The target is a LysR family transcriptional regulator from Alphaproteobacteria.

Target sequence: MKETAKFPDSIELRHLRYFIAAAEHGSFRKAGSSLGLSQSAISRCIADLEDRMGASLFHRHAWGVSQTFAGQRFLHRARRAIKTIDEGAHEVAAAGRSEQGRGQCPGWWCRRPRAEPSA

Starting minibinder: PPSPDEANVYGATYDKNDNPVLMRIRMKKSELTHEKIKSRLKAYVREELPGYDEDDVAIMEVDQ

Predicted complex (target, then binder):
């Protein structure tokens, strides 16, 4: 049996969110403040992510953090992944709020446009 | 080459087709904070690199 646990199931959404926040704020402390978490929670999550990927993602400087080559590539992908997931979740939540939605649907997926023309 | 009180600041971003671009700006060493570096790189993208995403900027390197 072959194990490739480094990629399947090894990276979680909180890794991506914490990583993006650290990159956006330039420090683990500020990233923690923005997420309602301690600096140590951010630092441990980032270290865990780096261990799982087998690469350092940040360089540290007196003025803050910057991305390694691997880090800038992953930041690009992580931002797109989170944006896609957030957009999808928003569309589902808006469509699924039957108590608040009143039958209105914000996206194409709940209208089935070729099957139900408006009366 | 930068003057003695300036640093080269490198960043990267992408266009909508995932094509990368590296960029270099110069900043006074006294102005090197994460917020100012990010702001300057985003302004550079907005002003000089049409088609590239200023919200996708990564700070890569600072040479002093």
């Amino acid at each position: 049996m072959k194990e490739t646990a480094k990629f399947p199931d090894s990276i979680e959404l909180r890794h991506l969110r914490y990583f993006i926040a650290a990159a956006e704020h330039g420090s683990f402390r500020k990233a923690g403040s923005s997420l309602g978490l301690s600096q140590s929670a951010i630092s441990r999550c980032i270290a865990d992510l780096e261990d799982r990927m087998g690469a350092s993602l940040f360089h540290r400087h007196a003025w803050g953090v910057s991305q390694t080559f691997a880090g800038q590539r992953f930041l690009h992908r992580a931002r797109r992944a989170i944006k896609t997931i957030d957009e999808g979740a928003h569309e589902v939540a808006a469509a699924g709020r039957s108590e608040q939605g009143r039958g209105q649907c914000p996206g194409w997926w709940c209208r089935r446009p070729r099957a139900e023309p408006s009366a | 080459p930068p003057s003695p009180d300036e640093a080269n600041v490198y960043g990267a971003t992408y266009d909508k087709n995932d094509n990368p671009v590296l960029m270099r700006i110069r900043m006074k060493k006294s102005e090197l904070t994460h917020e100012k570096i990010k702001s300057r790189l985003k302004a550079y993208v907005r002003e000089e690199l049409p088609g590239y995403d200023e919200d996708d900027v990564a700070i890569m390197e600072v040479d002093q």

All structures and outcomes here were computed rather than measured, so real binding may differ.

The first step changed K to N at position 38, in the binder's first helix, where the lysine formed a salt bridge and a hydrogen bond with target E24. The substitution was predicted to improve binding, and the variant became the parent, the design on which further substitutions were made. N38 had no lasting contact with the target, so the contacts did not explain the gain.

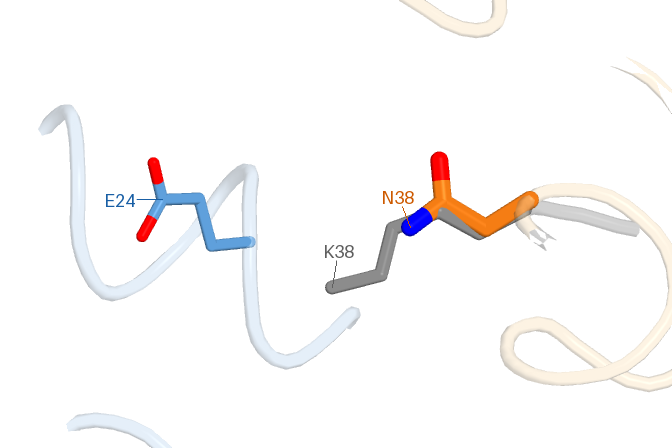
K to N at position 38 beside target E24, with the old side chain gray, the new one orange and the target blue. Only one of the repeated predictions is pictured each time, with dashes for its possible hydrogen bonds; the description keeps to bonds found in a majority of the models.

Next came D to Y at position 55, a binder loop residue that only grazed target R79. This was predicted to impair binding severely, and the parent was kept. The tyrosine was just as marginal a contact, leaving the large effect unexplained.

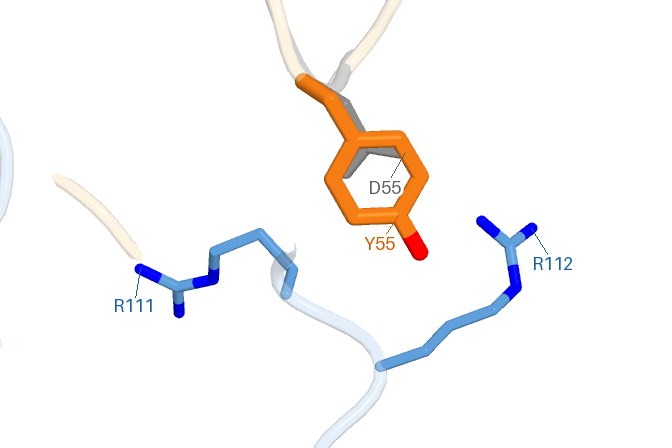
D to Y at position 55, with target R111 and R112.

In the binder's third strand, A58 rested against target Q72. Changing A to H at position 58 was predicted to impair binding greatly. The variant could not be placed on the target with confidence, perhaps because a ring did not fit where a methyl group had been.

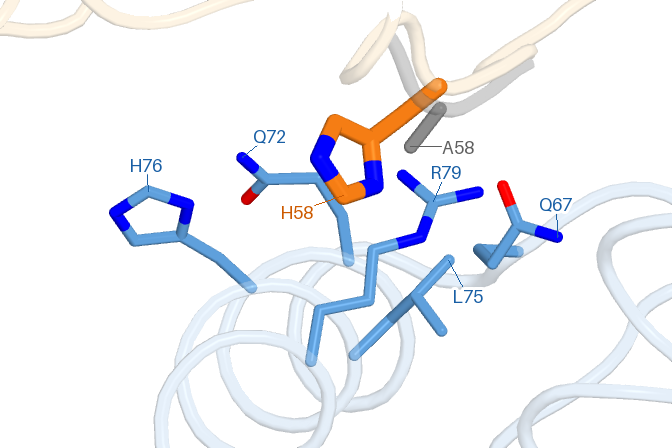
A to H at position 58, with target Q67, Q72, L75, H76 and R79.

The following step changed D to Y at position 18, in the second strand, where the aspartate hydrogen-bonded to target H76 and formed salt bridges with R77 and R80. A large impairment of binding was predicted. No reliable arrangement of the complex emerged, plausibly because a neutral side chain could not replace the charge pairing with those arginines.

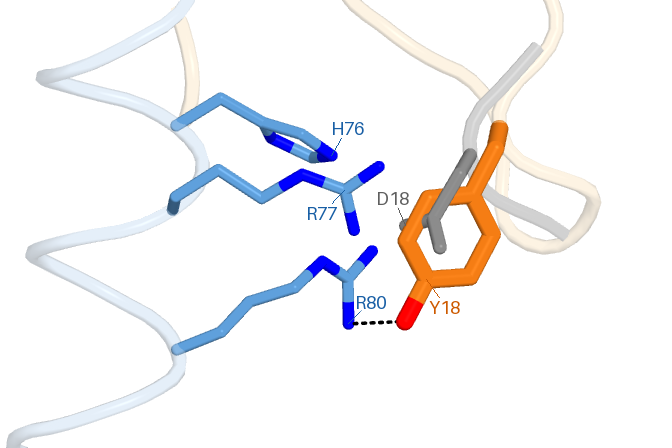
D to Y at position 18, with target H76, R77 and R80.

Two substitutions then came together: H to F at position 34 and M to F at position 60. In the first helix, H34 hydrogen-bonded to the backbone of target A23 and lay against E24, H25, G26 and W63. In the third strand, M60 touched target F69 and Q72 and bonded through its backbone to S66. Predicted binding was essentially unchanged, so neither was carried forward. F34 kept the packing without the hydrogen bond, while F60 added target T68 and lost the S66 bond. Elsewhere, binder Y14, D18 and E35 gained contacts and D56 lost one, so gains and losses may have cancelled.

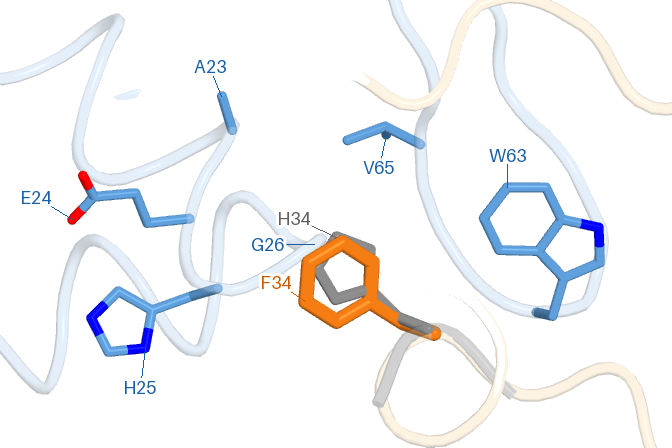
H to F at position 34, with target A23, E24, H25, G26, W63 and V65.

Binder Y14, in the first strand, hydrogen-bonded to target Q72 and leaned on H76. Substituting Y to R at position 14 was predicted to impair binding sharply. The modelled placement became uncertain. Losing the aromatic ring may have mattered, as may adding positive charge near an arginine-rich target helix.

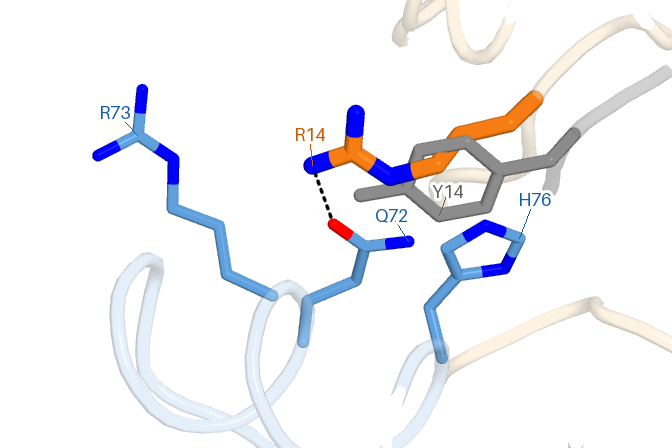
Y to R at position 14, with target Q72, R73 and H76.

Another step paired V to Y at position 57 with I to N at position 59. The backbone of loop residue V57 bonded to target R79, while I59, in the third strand, sat against target W63 and S66 and paired backbones with Q67. Together they were predicted to impair binding heavily. Both backbone bonds survived, but N59 left target S66, and binder D56 lost its links to target R79 and its packing against H76. A polar asparagine may have suited this spot poorly, or the tyrosine may have disturbed the loop; the step could not separate them.

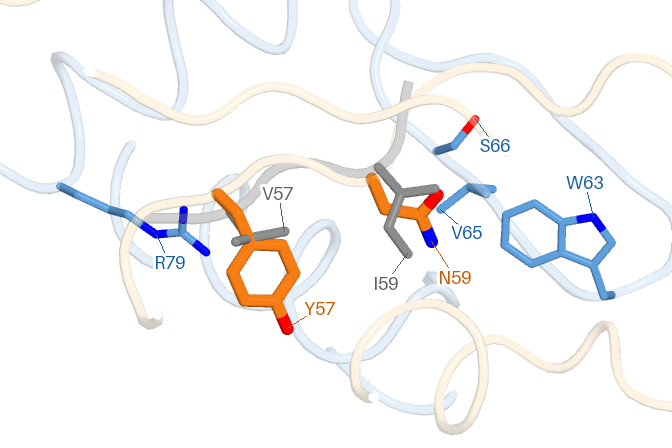
V to Y at position 57 and I to N at position 59, with target W63, V65, S66 and R79.

H to F at position 34 was then tried alone, again replacing the histidine that bonded to target A23 and touched E24 through G26 and W63. This was predicted to improve binding, and the variant became the parent. F34 kept those packing partners and gave up the hydrogen bond, suggesting that a nonpolar ring was worth more here. By inference, F60 had offset this benefit in the earlier pair.

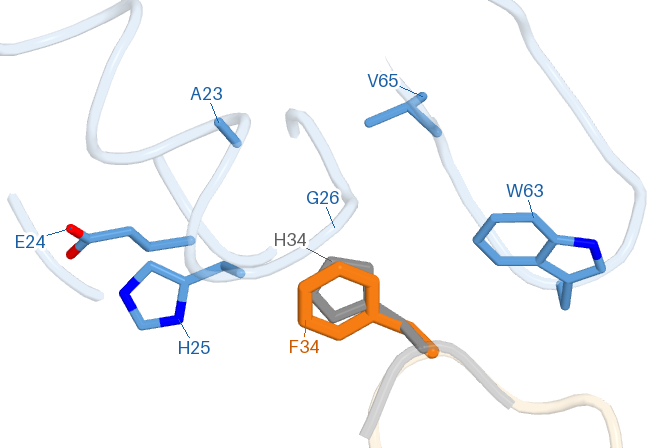
H to F at position 34, with target A23, E24, H25, G26, W63 and V65.

One helical turn along, binder I37 also touched target W63. With I to L at position 37, binding was predicted to stay about the same, and the parent remained. Leucine kept the contact, as might be expected from a nonpolar residue of equal size.

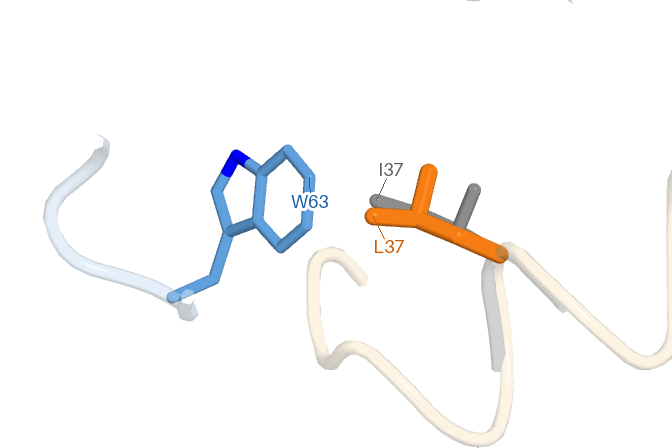
I to L at position 37, with target W63.

The same contact with target W63 was varied by I to Y at position 37, which was predicted to impair binding. Tyrosine still reached the tryptophan, but binder I59 no longer rested on target S66. The larger side chain may have nudged the neighbouring strand out of place.

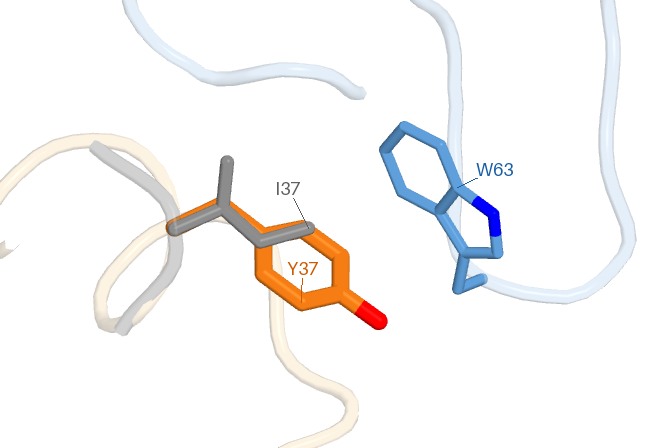
I to Y at position 37, with target W63.

Back in the loop, D to T at position 55 replaced the aspartate that brushed target R79. This was predicted to impair binding. Threonine made similarly little contact, so the interface offered no explanation. Since tyrosine had also fared poorly, the aspartate's charge or its influence on loop shape may have mattered.

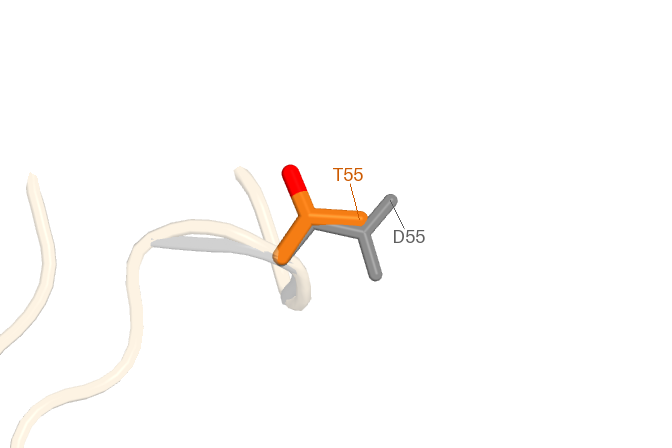
D to T at position 55, with no target residue near enough to draw.

The next step combined V to K at position 21 with L to V at position 32. V21, in the second strand, had no persistent target contact, and loop residue L32 only skimmed target W63. The pair was predicted to improve binding, and both entered the parent. V32 now nestled against the tryptophan, K21 still did not engage the target, and binder D56 lost its backbone bond to target R79. Closer packing or a more polar binder surface could have helped, but neither substitution was tested alone.

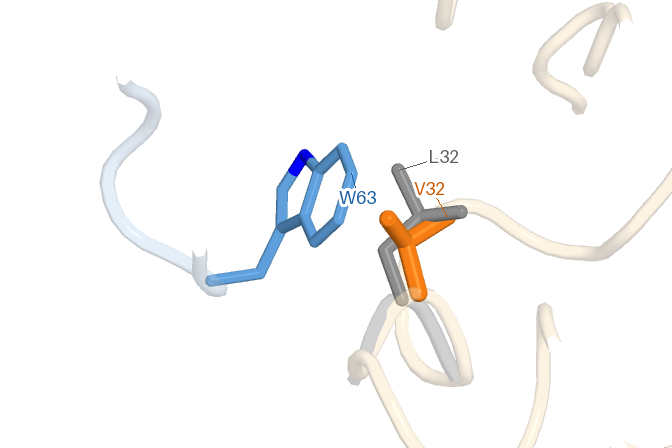
L to V at position 32, with target W63.

F to L at position 34 was then combined with I to M at position 59. F34 covered target E24 through G26 and W63, while I59 contacted target W63, S66 and Q67. The result was a large predicted impairment of binding. M59 kept its contacts, but L34 lost target E24 and W63. Binder V32 and I37 also left the tryptophan, and E35 lost its salt bridge to target K30. The aromatic ring may have held this cluster together, although methionine could have shared the blame.

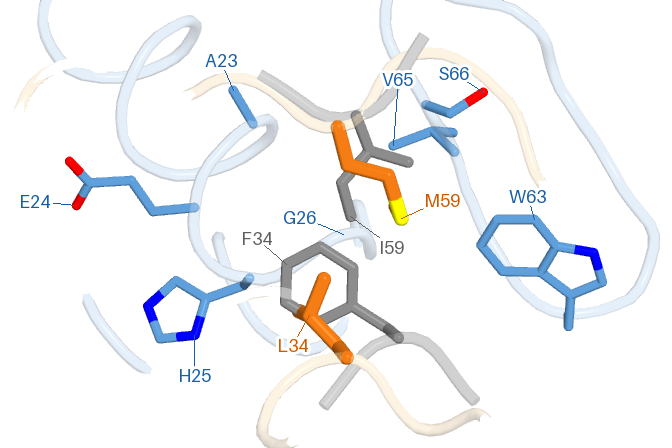
F to L at position 34 and I to M at position 59, with target A23 through G26, W63, V65 and S66.

V to I at position 32 enlarged a side chain that lay against target W63. No appreciable change in binding was predicted, and valine stayed. Isoleucine made the same contact, so its extra carbon apparently added little.

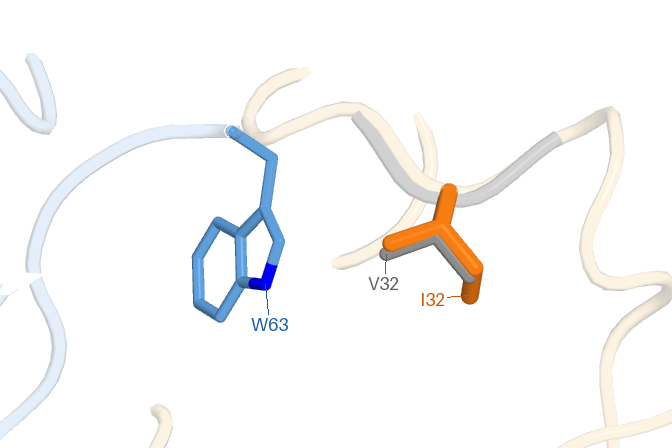
V to I at position 32, with target W63.

D to V at position 18 replaced the aspartate that engaged target H76, R77 and R80. It was predicted to impair binding severely. Valine hardly reached any of these residues. With both a small and a large neutral replacement faring badly, the carboxylate was probably what the site needed.

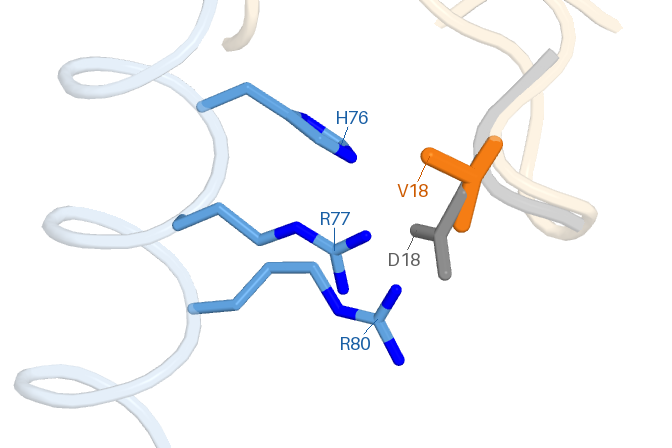
D to V at position 18, with target H76, R77 and R80.

I to Q at position 59 altered the strand residue beside target W63, S66 and Q67. Binding was predicted to be greatly impaired, and the variant had no dependable docking position. As with asparagine, a polar amide may have been a poor partner for the tryptophan.

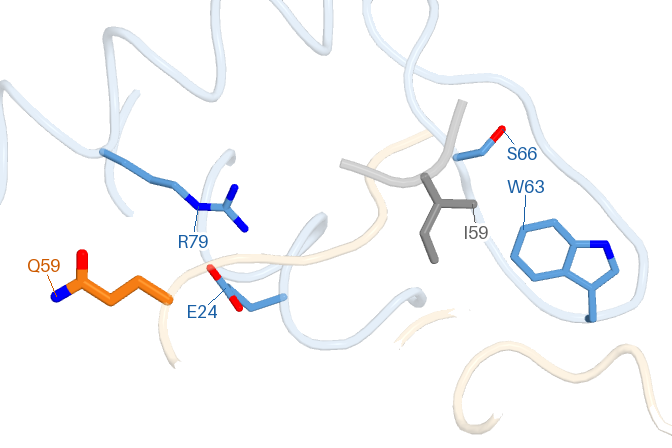
I to Q at position 59, overlaid on the parent's pose, with target E24, W63, S66 and R79.

M to H at position 60 replaced the methionine that touched target F69 and Q72 and bonded through its backbone to S66. The substitution was predicted to impair binding. H60 kept target S66 and F69, added T68 and a bond to the Q67 backbone, but lost Q72. Binder I59 also gained a bond to target Q67. The added hydrogen bonds evidently did not compensate, and flexible methionine may have fitted better than either ring tried here.

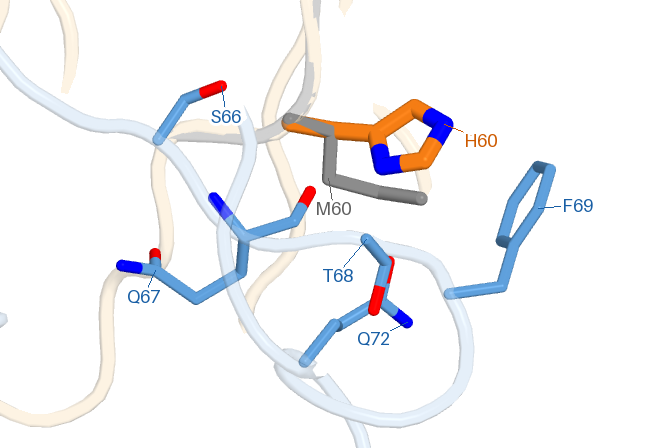
M to H at position 60, with target S66, Q67, T68, F69 and Q72.

The best design carried V to K at position 21, L to V at position 32, H to F at position 34 and K to N at position 38. Together these were predicted to improve binding greatly over the start, with a confidently modelled interface.

Final sequence: PPSPDEANVYGATYDKNDNPKLMRIRMKKSEVTFEKINSRLKAYVREELPGYDEDDVAIMEVDQ

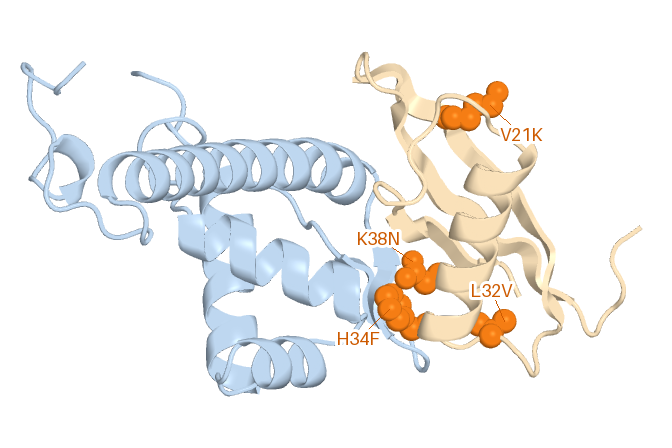
The final complex, with the target pale blue, the binder pale orange and the changed side chains as orange spheres.

Overall, the predictions favored a nonpolar cluster around target W63: phenylalanine at binder position 34, valine or isoleucine at 32, isoleucine or leucine at 37, and isoleucine at 59, alongside the unvaried V62. Around target Q72, they favored tyrosine at binder position 14, a small alanine at 58 and methionine at 60. Acidic binder residues met the target's positive charges, with D18 facing R77 and R80, and the untested D56 and E35 facing R79 and K30, respectively. Binder N38 and D55 were also preferred, for reasons the contacts did not reveal. The changes to avoid were neutral residues at binder positions 18 and 55, arginine at 14, rings at 37, 58 and 60, polar amides at 59 and, less certainly, loss of the ring at 34.